Side-chain changes at a nanobody interface with inorganic diphosphatase

The surface of inorganic diphosphatase covered by this nanobody comprised a helical stretch and neighbouring loops and strands, mixing aromatic and charged side chains. All structures and binding effects described here were predicted by computation rather than measured.

Target sequence: MLRTWIGQSVKVVIDRPLGSQHTQHGFTYPVNYGYVPGVPAPDGEDLDAYVLGIDYPLHEFVGVCIAVIHRLDDKDDKLVLAKEGQNFTDEEILTLTAFQEQWFTPVLLRNSSTISAKSVKE

Starting binder sequence: DVQLVESGGGSVQAGGSLRLSCAASGKTSSIRAMGWFRQAPGKEREGVAAGNRYVPLTYYADSVKGRFTVSLDNAENTVYLQMNSLKPEDTALYYCAAVLDGSGASSFDDLEFYWGQGTQVTVSS

Residues were numbered sequentially along each chain, not by an antibody scheme. Each trial mutated the reference, meaning the best binder so far, and was compared with it.

Trial 1 combined Y54K+L111G. In CDR2, Y54 had rested against target T105, while in CDR3, L111 had touched target W103 and F104. This variant was predicted to bind far less tightly than the reference. It could not be placed reliably on the target. Removing the leucine side chain probably uncovered the two rings, although the lysine may also have contributed.

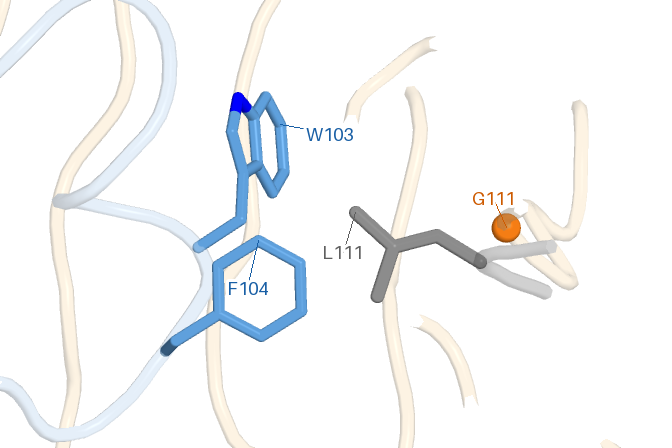
L111G beside target W103 and F104, with the old side chain gray, the new one orange and target residues blue. Here and below, any dashes link polar atoms that lie close in one sampled model; the text goes by what most predictions agree on, which may be fewer bonds.

Trial 2 introduced Y59W+S107I. Y59 in CDR2 had lain against helical target residues A98, F99 and Q102, and S107 in CDR3 had only grazed target F104. The pair left the nanobody a stronger predicted binder, and it became the reference. W59 kept the same partners, I107 reached target Y33, and binder S106 gained hydrogen bonds to target D76 and K78, although CDR2 lost contact with target T105 and P106. Greater nonpolar burial and a better seated CDR3 were plausible causes, but neither mutation was tested alone.

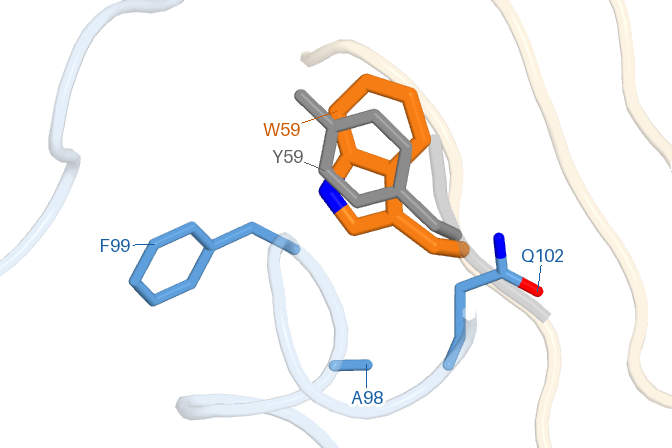
Y59W with target A98, F99 and Q102.

Trial 3 made F113H in CDR3, where phenylalanine had leaned on target W103. Bearing this substitution, the binder was expected to bind much less strongly. No dependable complex emerged, suggesting that a smaller, more polar ring was a poor partner for the tryptophan.

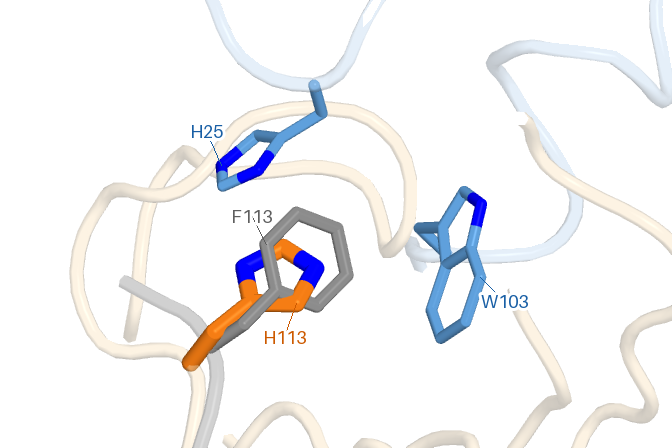
F113H, laid onto the earlier design's pose, with target H25 and W103.

Trial 4 paired N52T+F113I. N52 in CDR2 had hydrogen-bonded to the backbone of target Q102 and F104, and F113 had adjoined target W103. In the presence of both mutations, modelled binding appeared greatly diminished. The binder's position was left uncertain. Threonine may have been too short to reach the backbone, and isoleucine offered no flat aromatic face, but their effects could not be separated.

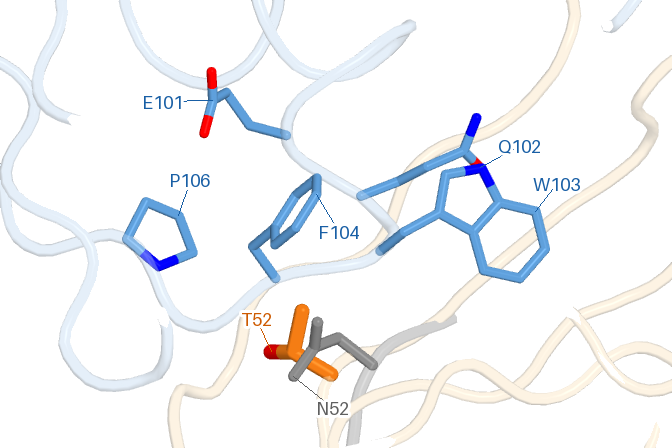
N52T with target E101, Q102, W103, F104 and P106.

Trial 5 examined D109E in CDR3, whose aspartate had touched target H22. The consequence for predicted complex formation was a gain, and the variant became the reference. E109 stayed against target H22 while adding a salt bridge to target R16 and a hydrogen bond to target Y29. Binder V55 also regained target P106. One extra methylene apparently carried the same charge within reach of new partners.

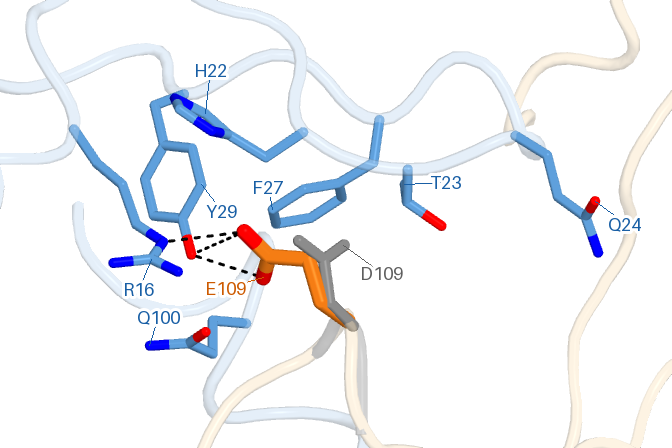
D109E with target R16, H22, Y29 and their neighbours.

Trial 6 tested S106T+E109D. S106 in CDR3 had hydrogen-bonded to target R71 and K78 through its backbone and to target D76 and K78 through its hydroxyl, while E109 had engaged target R16, H22 and Y29. The variant was computed to bind far less tightly than the reference. T106 lost the side-chain bond to target K78, and D109 touched only target H22 and T23. The shorter acid presumably undid the preceding gain, and threonine's methyl group may have added to the cost.

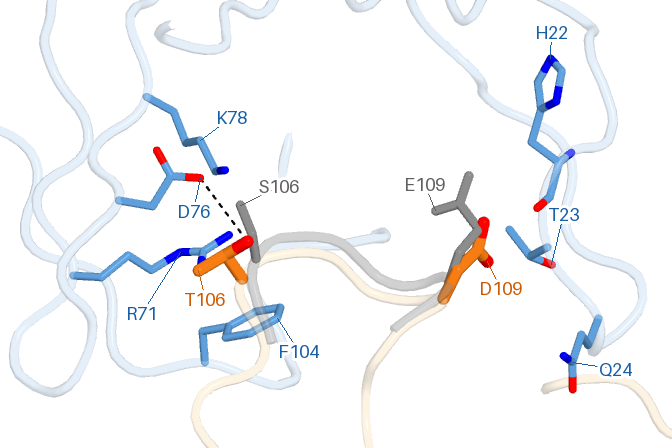
S106T+E109D with target H22, T23, R71, D76 and K78.

Trial 7 made G104S, at a CDR3 glycine that had scarcely met target D74. This left the nanobody about as good a predicted binder, and the reference was retained. The serine found no lasting partner, while binder R32 lost its salt bridge to target D74 and gained contact with target T105. The position seemed peripheral to the interface.

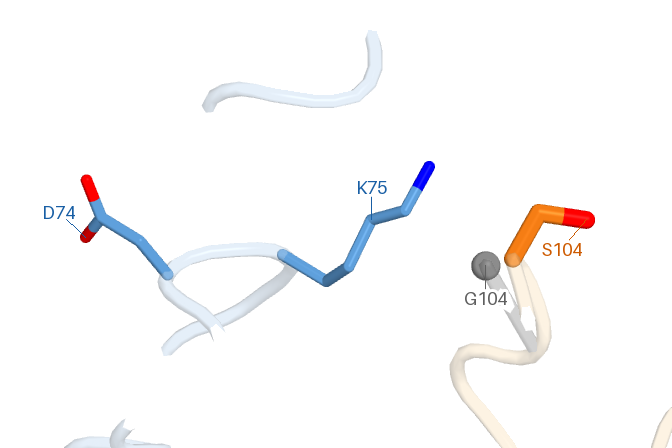
G104S near target D74 and K75.

Trial 8 introduced F113A, replacing the ring that lay against target H25 and W103. With this substitution, the binder was predicted to bind much less strongly. No trustworthy arrangement of the two proteins was found. A methyl group probably could not fill the space beside those target rings.

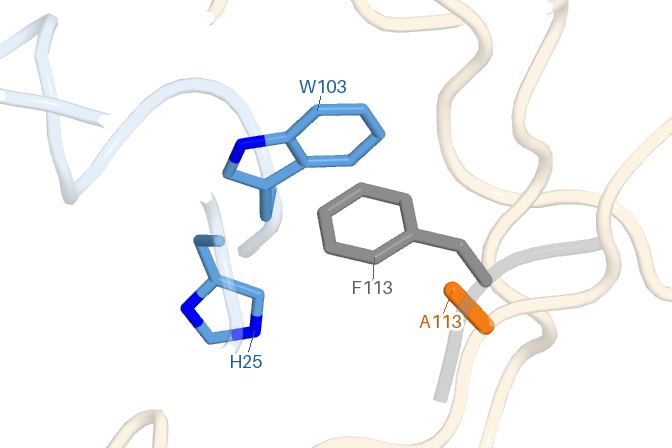
F113A with target H25 and W103.

Trial 9 enlarged the same ring, the neighbour of target H25 and W103, through F113W. In its presence, computed binding appeared sharply reduced. W113 kept target W103 but lost H25, binder S106 lost its side-chain bonds to target D76 and K78, and binder I107 left target Y33. The bulkier ring may have displaced the rest of CDR3.

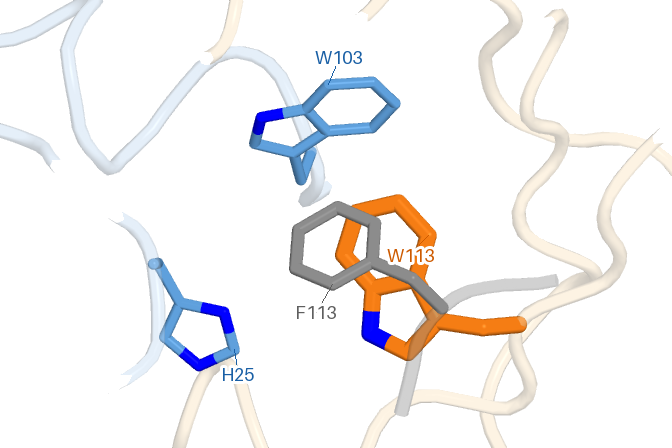
F113W with target H25 and W103.

Trial 10 used F113Y to add a hydroxyl to the phenyl ring beside target H25 and W103. The predicted effect on complex formation was a large loss. Y113 retained both partners and hydrogen-bonded to target H25, and binder G47 gained a backbone bond to target G26. However, binder S106 lost bonds to target R71, D76 and K78. Accommodating the hydroxyl seemingly shifted the loop, so a new local bond came at a greater cost elsewhere.

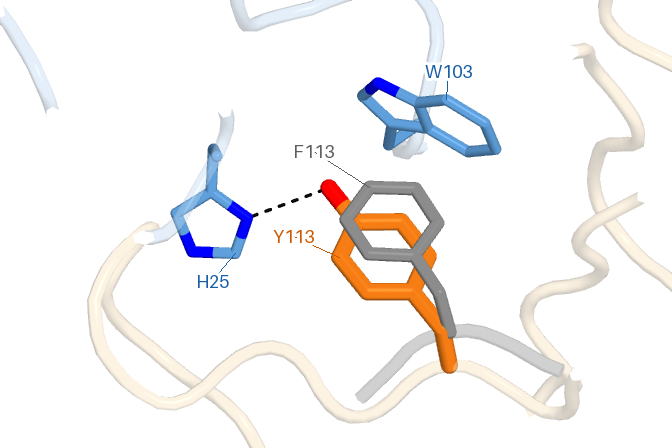
F113Y with target H25 and W103.

Trial 11 combined S106I+L111I. The serine had bonded to target R71, D76 and K78, and the leucine had covered target W103 and F104. This variant was expected to bind far less tightly than the reference. I111 kept both aromatic partners, whereas I106 retained only the backbone bond to target R71 and nestled against target D76. Replacing a hydroxyl with hydrocarbon among charged residues was the likelier cause, though it was not isolated.

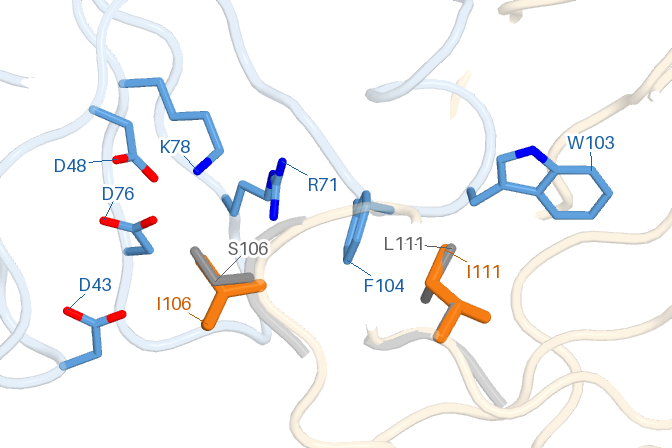
S106I+L111I with target R71, D76, K78, W103 and F104.

Trial 12 shortened two CDR3 residues with I107V+F113S. I107 had contacted target Y33, and F113 target H25 and W103. The pair left the nanobody a much weaker predicted binder. Its placement could not be established. Given the other results at binder position 113, losing phenylalanine could have sufficed, so little was learned about valine.

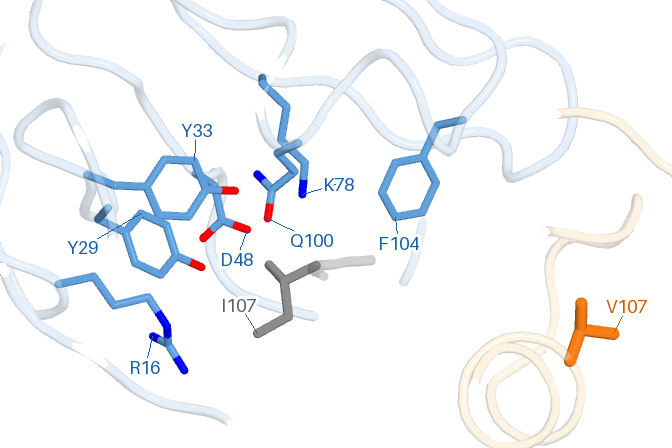
I107V, laid onto the earlier design's pose, with target Y33 and surrounding residues.

Trial 13 made A50L+T58V in CDR2. A50 had sat against target Q102 and W103, while T58 had merely brushed target A98. Bearing these substitutions, the binder was computed to bind far less strongly. The modelling settled on no credible complex. Leucine may have crowded a space suited to alanine, although an effect of valine could not be excluded.

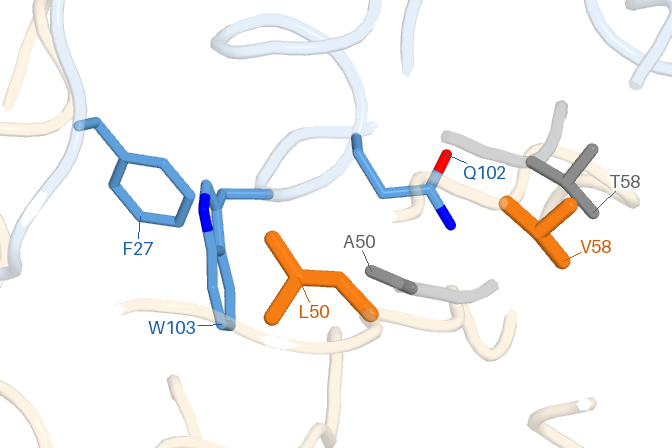
A50L+T58V with target F27, Q102 and W103.

Trial 14 tested R32K+E109D. R32 in CDR1 had formed salt bridges with target D73 and D74, touched target F104 and hydrogen-bonded to the backbone of target W103. E109 had engaged target R16, H22 and Y29. With both mutations present, predicted binding appeared greatly diminished. K32 kept target D73 and F104 but lost the second bridge and the backbone bond, and D109 kept only target H22. Both charges were conserved, so reach and hydrogen-bonding geometry probably mattered.

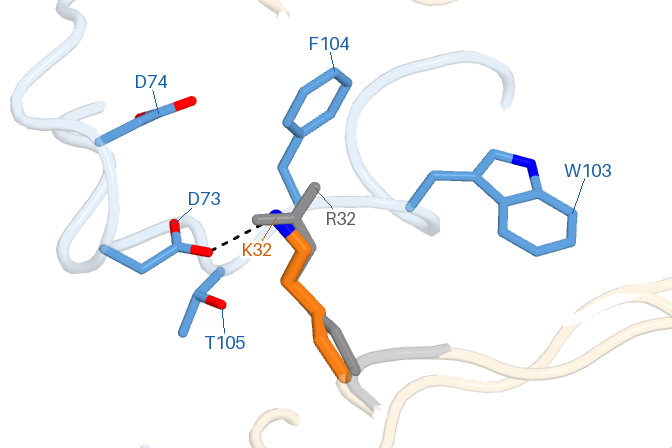
R32K with target D73, D74, W103, F104 and T105.

Trial 15 introduced G104K+F108I in CDR3. G104 had hardly reached target D74, whereas F108 had contacted target T23, H25, F27 and W103 and bonded through its backbone to target Q100. The modelled result for complex formation was a gain, making this variant the reference. K104 had no persistent partner, and binder R32 lost its bridge to target D74. I108 gave up target T23 and H25 but kept the rest and fitted against target Q100, while binder F37 and F113 both gained target F27. The smaller side chain may have let these rings close together, though the lysine's share remained unknown.

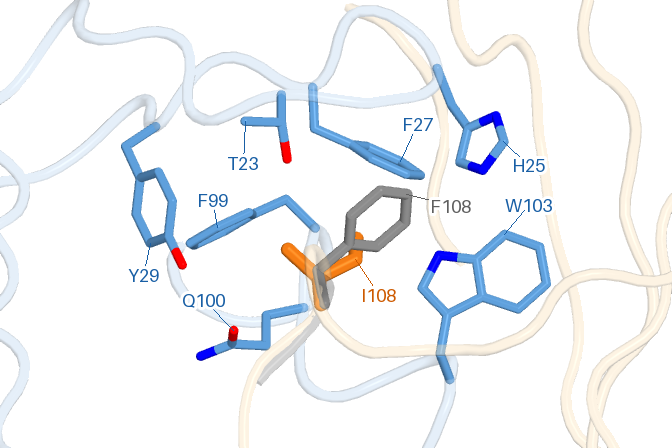
F108I with target T23, H25, F27, Q100 and W103.

Trial 16 made Y54F, removing the hydroxyl from the CDR2 ring that rested on target T105. This variant was predicted to bind about as tightly as the reference, which was retained. F54 only skimmed target T105, and binder W59 gained contact with target F27. The hydroxyl apparently contributed little overall.

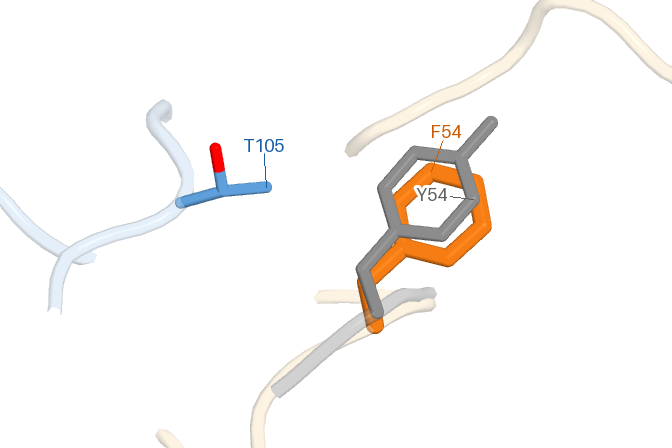
Y54F with target T105.

The best design was that of trial 15, carrying Y59W+G104K+S107I+F108I+D109E. It was predicted to bind far better than the starting nanobody, with a confidently modelled interface.

Final binder sequence: DVQLVESGGGSVQAGGSLRLSCAASGKTSSIRAMGWFRQAPGKEREGVAAGNRYVPLTWYADSVKGRFTVSLDNAENTVYLQMNSLKPEDTALYYCAAVLDGSKASIIEDLEFYWGQGTQVTVSS

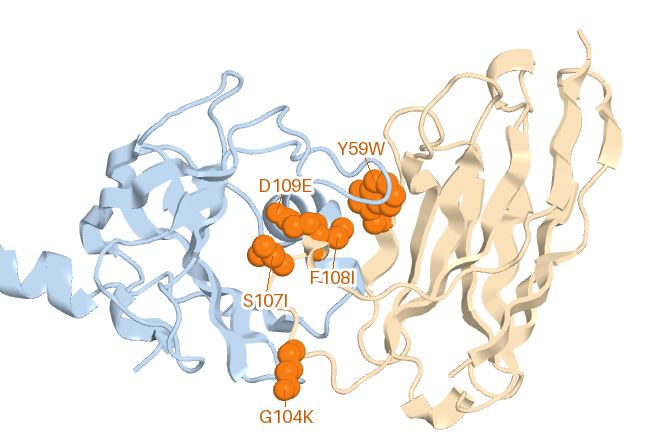
The whole final complex, with the target pale blue, the binder pale orange and side chains that differ from the start as orange spheres.

Overall, the predictions favored a close nonpolar fit around target W103, F104 and F27, supplied by binder residues including A50, I108, L111 and F113. Phenylalanine at 113 was the clearest preference, since smaller, larger and more polar replacements all fared badly. Binder W59 against the target helix and I107 against target Y33 were favored as a pair.

Around this core, the predictions favored polar side chains of the proper reach: glutamate at binder 109 for target R16 and Y29, serine at 106 for target D76 and K78, arginine at 32 for target D73, and asparagine at 52 for the target backbone. The last three preferences rested on paired mutations. Binder position 104 and the hydroxyl of Y54 appeared tolerant of change. The changes to avoid were replacing F113, shortening E109 and, less certainly, enlarging A50 or S106 or stripping the side chain from L111.